The target is an Amphi-Trp domain-containing protein from Gilvimarinus.

Target sequence: MSREKNSFRHESLQDTQSIRNLLQALMDGIDAGELSFSEGKDTLTLTPQGLMQVKVTAQREDAYNRVNLRVSWHEQSDTDSKQKNLKINGKSIRK

Starting binder: MRRYYLELSIRFEGGRIRLSLVVGDSDDDDLEEEPIGFSDRIRIFEALIAALEAAAEEEREEERREE

Co-folded model of the target and the binder:
């Protein structure tokens, strides 16, 4: 129960231009290192960093075509973003 | 260690585009796919845009043939 869980889910019908705008916003957020997702009053903010695992698939079916993108990453490695700092005599060697 | 994911699904159905976006975290779901570094993220979205445009073009051609 102590596991912290934040999630965001959205489904809608869109046109091509709206999908392009979405993809641009995703690219912009990844470049800035911050992705925010809002629907109504719900907001989820993520900070993608480092190497990201990516899977892209495209399928052609009889009734529809589908493109799927999945991206995953670790939330700030506990060593890279705040690097363990050694203290000597109670003083951090890095601040 | 938490792992976050974003999953975007775009489905083209007879002139409609259904979008599904799911974002969350997972401890169990390992993506053992190729890691893509910071410099490659643009290619991922360019591939998505290309696939989107190709799917939309196929949809228009199919609609012309219905009549």
């Amino acid at each position: 129960m102590s596991r912290e869980k934040n999630s965001f889910r959205h489904e809608s019908l869109q046109d091509t231009q709206s999908i392009r705008n979405l993809l641009q916003a995703l690219m912009d957020g990844i470049d800035a290192g911050e992705l925010s997702f809002s629907e109504g009053k719900d907001t989820l903010t993520l900070t993608p960093q480092g190497l990201m695992q990516v899977k892209v698939t495209a399928q052609r079916e009889d009734a529809y075509n589908r493109v799927n993108l999945r991206v995953s990453w670790h939330e700030q490695s506990d060593t890279d973003s705040k690097q363990k700092n050694l203290k000597i005599n109670g003083k951090s060697i890095r601040k | 260690m938490r792992r976050y994911y974003l999953e975007l699904s775009i489905r083209f159905e007879g002139g409609r585009i259904r979008l599904s976006l799911v974002v969350g975290d997972s401890d169990d779901d390992d993506l053992e796919e190729e890691p893509i570094g910071f410099s490659d993220r643009i290619r991922i979205f360019e591939a998505l845009i290309a696939a989107l445009e190709a799917a939309a073009e196929e949809e228009r051609e199919e609609e012309r043939r219905e009549e």

All structures and effects on binding described here are computational predictions, not measurements.

Within the binder, the p.Tyr5Phe/p.Phe12Ile change is predicted to leave affinity about the same. Both positions lie on the first strand. Phe5 keeps the tyrosine's packing against target Ser72 and adds Arg70, while Ile12 stops packing against target Asn65 but retains the backbone hydrogen bond to it. Neither the hydroxyl at 5 nor the ring at 12 appears essential. The starting design remains the parent, the best design so far and the basis for the next variant.

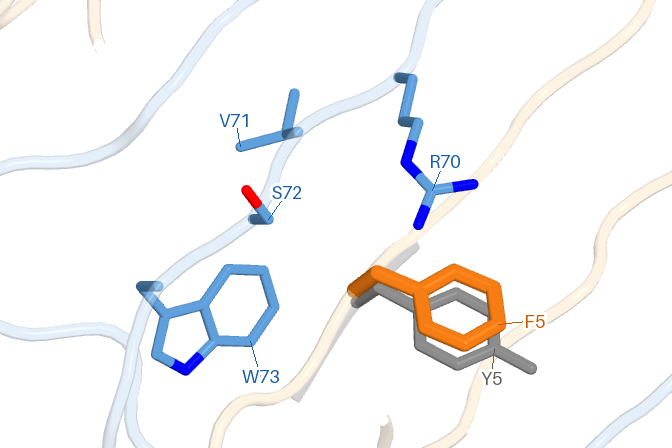
The p.Tyr5Phe substitution near target Arg70 and Ser72, with the old side chain gray, the new one orange and target residues blue. Throughout, dashed lines are the polar contacts of just the one model drawn; the text follows the consensus of the predictions, so the two can differ.

Compared with the parent, p.Glu13Ala/p.Leu19Lys/p.Ala51Ser is computed to bind worse. No reliable complex emerges, so only the old contacts offer guidance. Glu13 only grazes the target, and helical Ala51 rests on target Val67. Leu19, on the second strand, packs against target Gln14, Ile19 and Leu22. Placing a charge in that largely nonpolar site is the likeliest cost, although it is not tested alone.

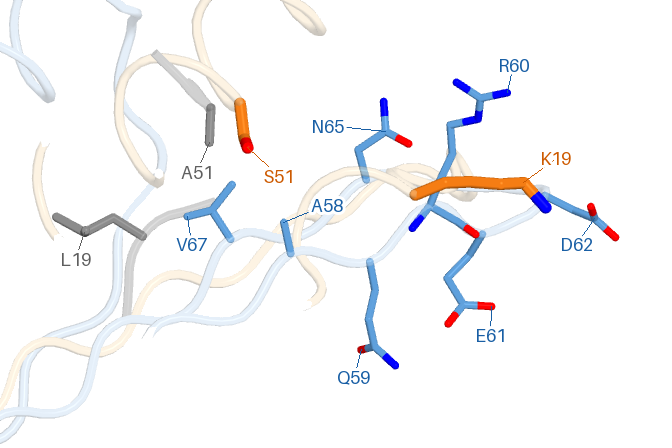
The p.Leu19Lys/p.Ala51Ser substitutions, laid onto the parent's pose, with target Arg60, Asn65 and Val67.

Predicted affinity for the p.Met1Ser/p.Arg3Tyr/p.Glu34Val variant stays about the same. The terminal Ser1 adds a hydrogen bond to target His74. On the first strand, Tyr3 gives up the arginine's hydrogen bonds to target Gln53 and His74 and packs against Trp73 and His74, while loop position 34 remains peripheral. Gains and losses may offset one another, and the parent is retained.

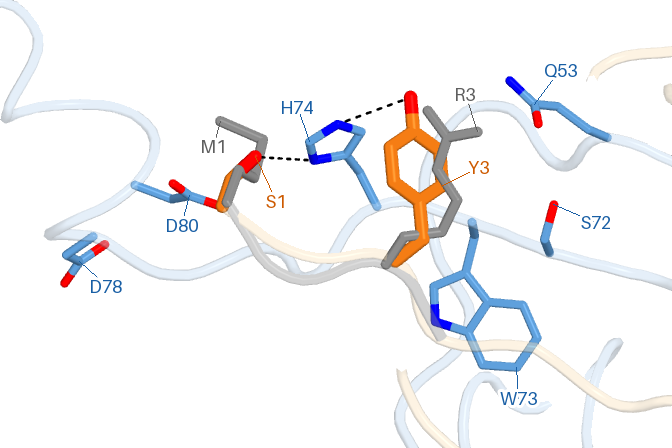
The p.Arg3Tyr/p.Met1Ser substitutions near target Gln53, Trp73 and His74.

The p.Tyr5Phe/p.Ile10Phe/p.Arg41Leu change is expected to increase affinity. On the first strand, Phe10 keeps the contact with target Ile19 and also packs against Val67. In the helix, Leu41 forfeits a salt bridge to target Asp31 but extends its packing from Ile30 to Met52 and Val54. Since p.Tyr5Phe has already appeared in a neutral variant, fuller hydrophobic contact at 10, 41 or both is the probable explanation. This variant becomes the parent.

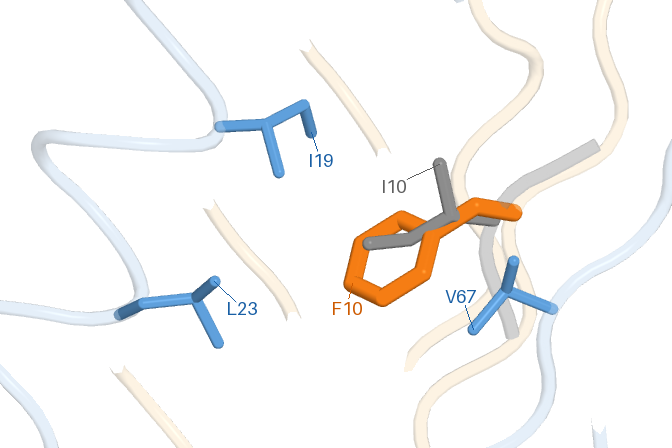
The p.Ile10Phe substitution beside target Ile19, Leu23 and Val67.

Against this new parent, p.Tyr4Leu/p.Leu6Gln/p.Glu13Ala is modelled as a weaker binder. The first strand keeps its backbone bonds to target Trp73 and Val71, but Leu4 no longer reaches target Leu46, and Gln6 loses the packing on Trp73 while holding a polar amide against Leu26. Position 13 stays marginal. Backbone pairing evidently does not make up for poorer side-chain packing here.

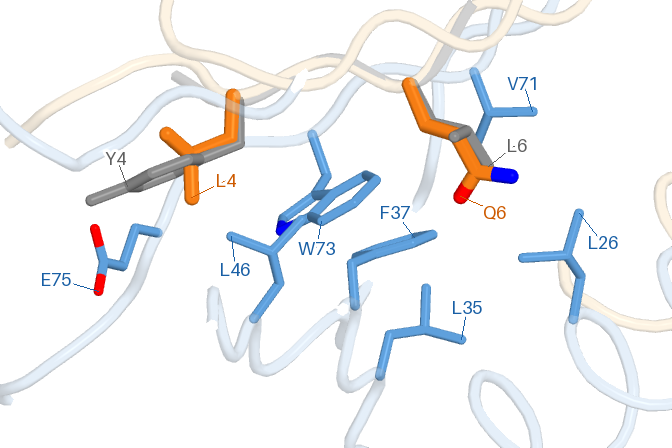
The p.Tyr4Leu/p.Leu6Gln substitutions among target Leu26, Leu46, Val71 and Trp73.

Predicted affinity for p.Glu7Ala/p.Leu8Arg/p.Leu48Val falls sharply, and the binder cannot be placed with confidence. In the parent, Glu7 hydrogen-bonds to target Asn68 and forms a salt bridge with Arg70. Its strand neighbor Leu8 packs against target Leu26 and Leu69, and helical Leu48 also meets Leu69. A long, charged arginine among these leucines is probably damaging, though the lost salt bridge and the shorter valine may contribute.

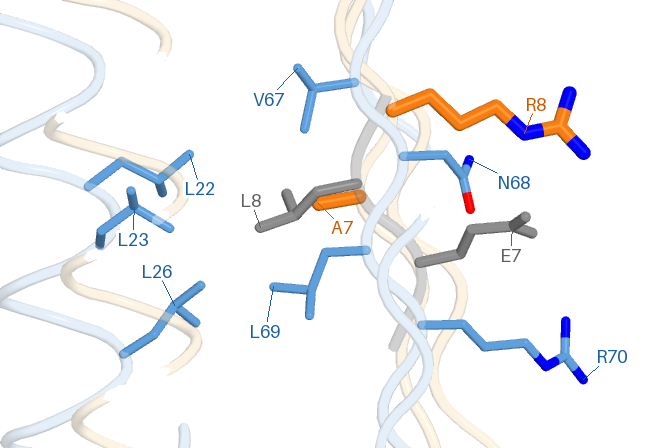
The p.Leu8Arg/p.Glu7Ala substitutions, laid onto the parent's pose, near target Leu26, Asn68, Leu69 and Arg70.

The p.Leu8Ala/p.Leu21Gln/p.Leu31His change makes little difference to computed affinity, and the parent stands. Ala8 loses its packing against target Leu26 and Leu69 but preserves the backbone bond. On the second strand, Gln21 lets go of target Phe8 and stays on Phe37, while loop position 31 only brushes target Gln53 with either residue. Position 8 thus seems to tolerate a smaller side chain, which suggests that arginine's difficulty would be charge or bulk.

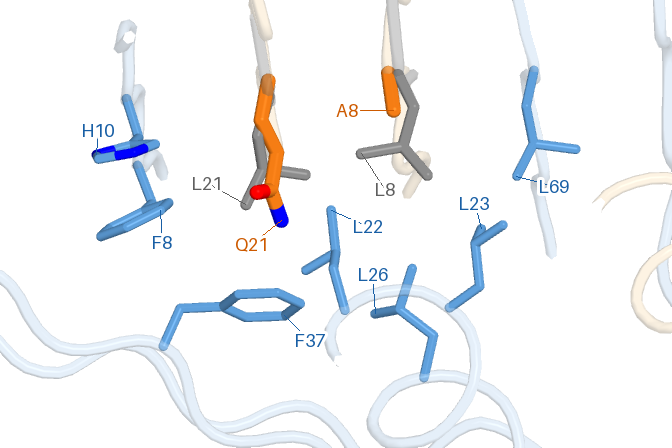
The p.Leu21Gln/p.Leu8Ala substitutions near target Phe8, Leu26, Phe37 and Leu69.

The p.Val23Ile/p.Phe38His/p.Leu41Ile variant is predicted to be roughly equivalent to the parent, which is kept. On the second strand, Ile23 adds packing against target Phe8 to its contacts with Phe37, Leu44 and Leu46. In the helix, His38 hydrogen-bonds to the target backbone at Ile30, Pro48 and Gly50, and Ile41 reproduces the leucine's contacts. Close aliphatic replacements appear acceptable at 23 and 41, but the added contacts bring no net gain.

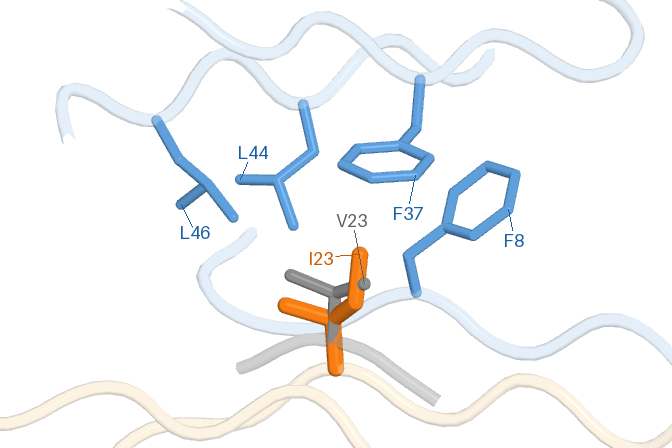
The p.Val23Ile substitution among target Phe8, Phe37, Leu44 and Leu46.

Modelled affinity for p.Met1Ser/p.Phe12Ile/p.Glu13Ile goes up. Ser1 again hydrogen-bonds to target His74. At the far end of the first strand, Ile12 keeps its backbone bond to target Asn65 but loses the packing on Val67, and Ile13 makes no lasting contact. These contacts do not readily explain the gain, particularly as the first two substitutions have each appeared in neutral variants. Isoleucine's preference for strands may help the binder's own fold. All three are carried forward.

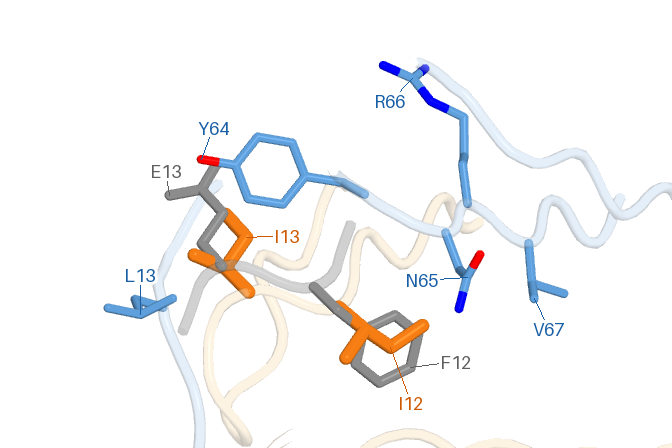
The p.Phe12Ile/p.Glu13Ile substitutions near target Leu13, Asn65 and Val67.

The p.Leu21Met/p.Glu46Arg change is predicted to strengthen binding. Met21 retains the backbone bond to target His10 and the contact with Phe37, and exchanges packing on Phe8 for packing on His10. Its flexible, unbranched side chain may fit this spot better. Helix position 46 has no persistent target contact before or after, but an indirect effect of its charge reversal cannot be excluded. The new parent carries both substitutions.

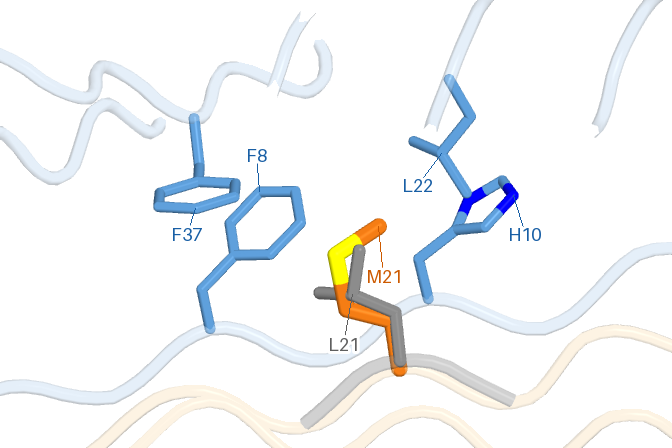
The p.Leu21Met substitution beside target Phe8, His10 and Phe37.

Relative to that parent, p.Leu8Arg/p.Leu52Tyr is computed to bind far worse, with no dependable bound structure. Leu8 ordinarily packs against target Leu69, and helical Leu52 against Val67. Arginine at 8 has now twice accompanied a large loss, consistent with a hydrophobic site that accepts alanine but not a bulky cation. Crowding by Tyr52 may add to the damage.

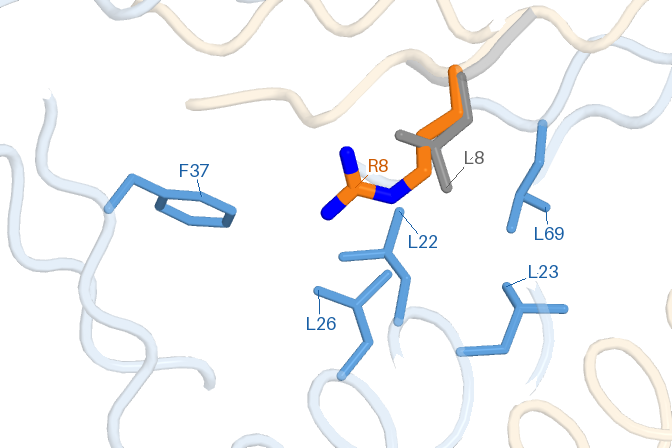
The p.Leu8Arg substitution near target Leu22, Leu26 and Leu69.

Predicted affinity for p.Tyr4Trp/p.Leu41Phe drops steeply. Yet both larger rings gain contacts: Trp4 reaches target Asn6 and Leu44 and hydrogen-bonds to Glu75, while Phe41 adds target Met52 and Val71. Nearby, binder Leu6 loses target Trp73 and binder Arg3 loses its hydrogen bond to Ser72. The contacts explain the size of the loss poorly, although overfilling of either site could displace the neighbors.

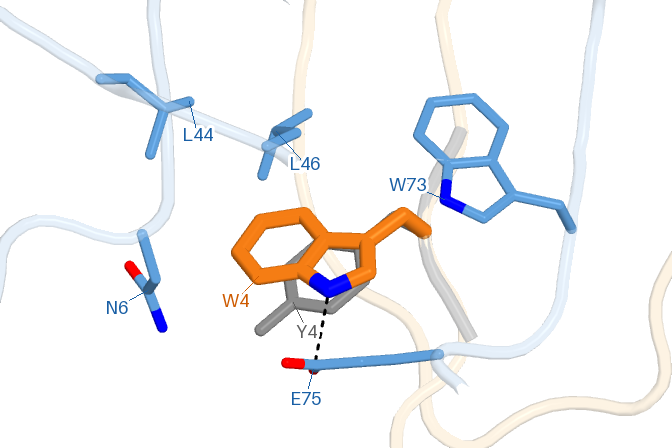
The p.Tyr4Trp substitution among target Asn6, Leu44, Leu46, Trp73 and Glu75.

The p.Arg2Pro/p.Ile12Phe/p.Ser20Thr change is expected to decrease affinity. Arg2 begins the first strand, pairing with the backbone of target Glu75 and hydrogen-bonding to Ser77. Proline, which has no amide hydrogen to donate, loses both interactions and probably frays the strand's end. Phe12 recovers packing on target Asn65 and second-strand Thr20 gains Glu11, but the reversion at 12 may also undo some of the earlier improvement.

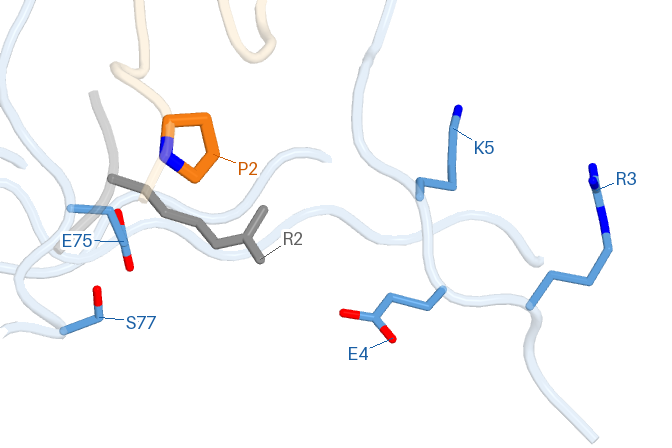
The p.Arg2Pro substitution near target Glu75 and Ser77.

Set beside the parent, p.Glu33Gly/p.Glu34Val/p.Phe45Met is modelled to bind about equally well and is not adopted. Helical Phe45 spans target Leu23, Leu26, Met27, Leu69 and Val71, whereas methionine keeps only Leu26 and Met27. In the loop, Gly33 loses a hydrogen bond to target Gln53, but Val34 forms a backbone bond with Val54. Either a smaller nonpolar residue suffices at 45 or the loop compensates.

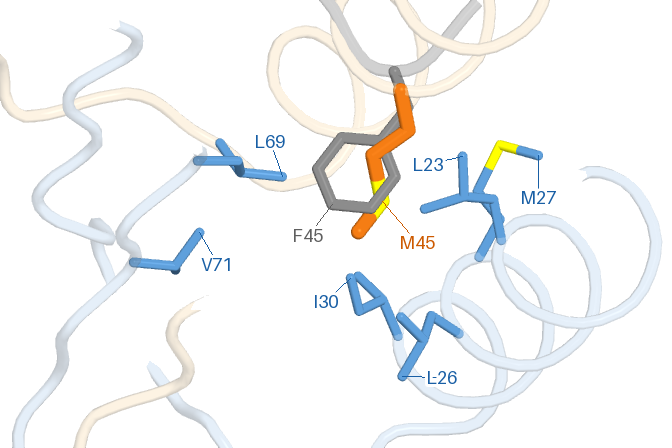
The p.Phe45Met substitution among target Leu23, Leu26, Met27, Leu69 and Val71.

Computed affinity for p.Arg2Ile/p.Glu7Arg/p.Phe45Tyr is much lower. Ile2 keeps the backbone bond to target Glu75 but loses Ser77. Arg7 replaces the salt bridge to target Arg70 with a like charge that scarcely touches it, and Tyr45 loses target Leu23 and Val71. Because methionine gives up those same contacts in a neutral variant, a hydroxyl in the nonpolar pocket or the charge reversal at 7 is a more plausible cause.

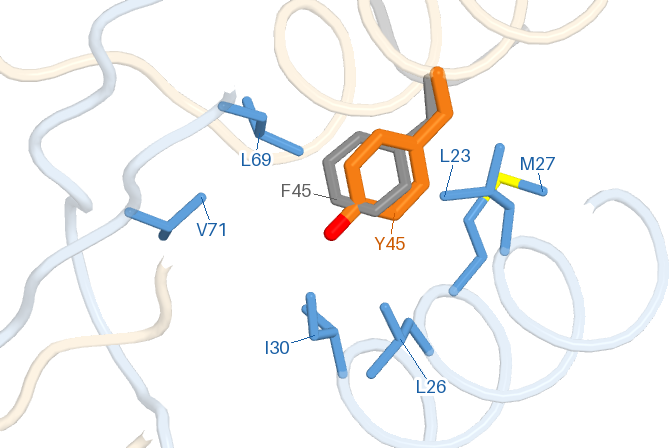
The p.Phe45Tyr substitution near target Leu23, Leu26, Met27, Leu69 and Val71.

The p.Leu31Ile/p.Leu48Glu change is predicted to weaken binding greatly. In the present parent, loop residue Leu31 packs against target Gln53, Lys55, Arg70 and Ser72, and the β-branched isoleucine keeps only glancing contact. Helical Leu48 lies on target Leu23, Val67 and Leu69, packing that glutamate abandons. A carboxylate is costly to bury without a partner, so position 48 is the stronger suspect, though the two effects are not separated.

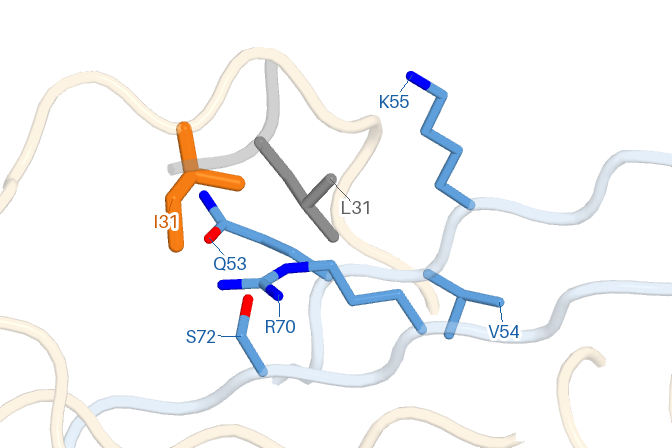
The p.Leu31Ile substitution near target Gln53, Lys55, Arg70 and Ser72.

In the comparison with the parent, p.Arg3Gln/p.Tyr4Arg/p.Leu31Val is computed to bind worse. Gln3 loses the hydrogen bonds to target Gln53, Ser72 and His74, and Val31 retains only Gln53. Arg4 gains hydrogen bonds to target Asn6 and a salt bridge with Glu75 but, like leucine before it, misses Leu46. The new polar interactions apparently cannot repay these combined losses.

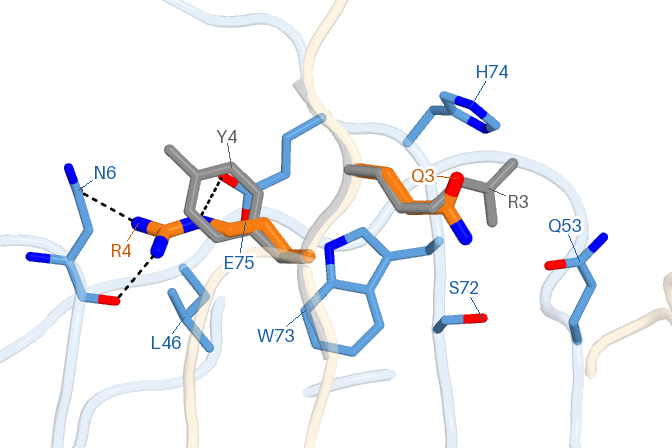
The p.Tyr4Arg/p.Arg3Gln substitutions near target Asn6, Leu46, Gln53, His74 and Glu75.

Predicted affinity for p.Phe5Asn/p.Leu19Asn/p.Val23Tyr declines severely, and no credible binding arrangement is found. In the parent, Phe5 lies against target Arg70, Leu19 against His10, Gln14, Ile19 and Leu22, and Val23 against Phe37 and Leu44. Asparagine is polar and poorly suited to strands, and tyrosine may be too large for a site that accepts isoleucine. Any of the three could be responsible.

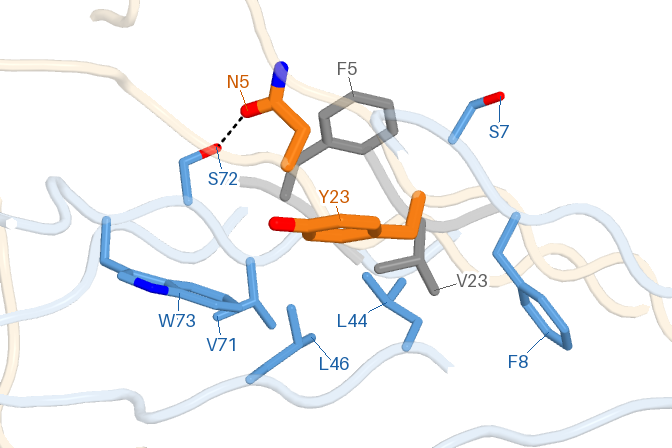
The p.Val23Tyr/p.Phe5Asn substitutions with target Phe8, Leu44, Leu46 and Ser72.

The p.Arg16Glu/p.Glu34Ala/p.Glu53Gln change is expected to lower affinity. On the second strand, Glu16 packs against target Leu13 just as arginine does, and loop position 34 remains marginal. The clearest difference is in the helix, where neutral Gln53 cannot maintain the salt bridge to target Arg20. That probably contributes, though the charge reversal at 16 may also matter.

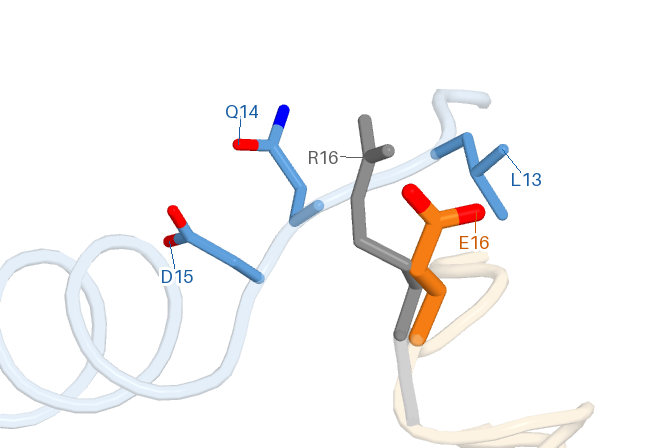
The p.Arg16Glu substitution near target Leu13, Gln14 and Asp15.

The best design overall is therefore the standing parent, p.Met1Ser/p.Tyr5Phe/p.Ile10Phe/p.Phe12Ile/p.Glu13Ile/p.Leu21Met/p.Arg41Leu/p.Glu46Arg. It is predicted to bind far better than the starting design, through a confidently modelled interface.

Final binder: SRRYFLELSFRIIGGRIRLSMVVGDSDDDDLEEEPIGFSDLIRIFRALIAALEAAAEEEREEERREE

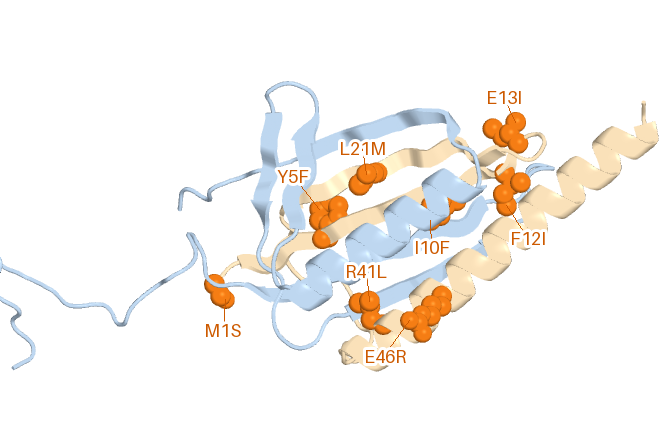
The final complex, with the target pale blue, the binder pale orange and side chains that differ from the start as orange spheres.

The predictions favor a binder that pairs its first strand with the target's Asn65 to Glu75 stretch and its second with Phe8 to Gln14, while its helix covers the hydrophobic surface around target Leu23, Met27 and Val67. On the binder's strands, they favor Tyr4, Leu6, Phe10, Leu19, Met21 and valine or isoleucine at 23, with a modest nonpolar residue at 8. In the helix, they favor leucine or isoleucine at 41, phenylalanine or possibly methionine at 45, and leucine at 48 and 52. Around this core, the preferred design keeps Leu31 in the loop, Arg2 and Arg3 for hydrogen bonding, and Glu7 and Glu53 opposite target Arg70 and Arg20.

Because the substitutions are tested in groups, individual preferences remain inferences. With that caution, the predictions argue against charged or polar residues at binder positions 6, 8, 19 and 48, proline at 2, loss of the acids at 7 and 53, and larger rings at 4, 23, 41, 45 and 52. They favor side chains that match each pocket in size and polarity while leaving the strand pairing intact.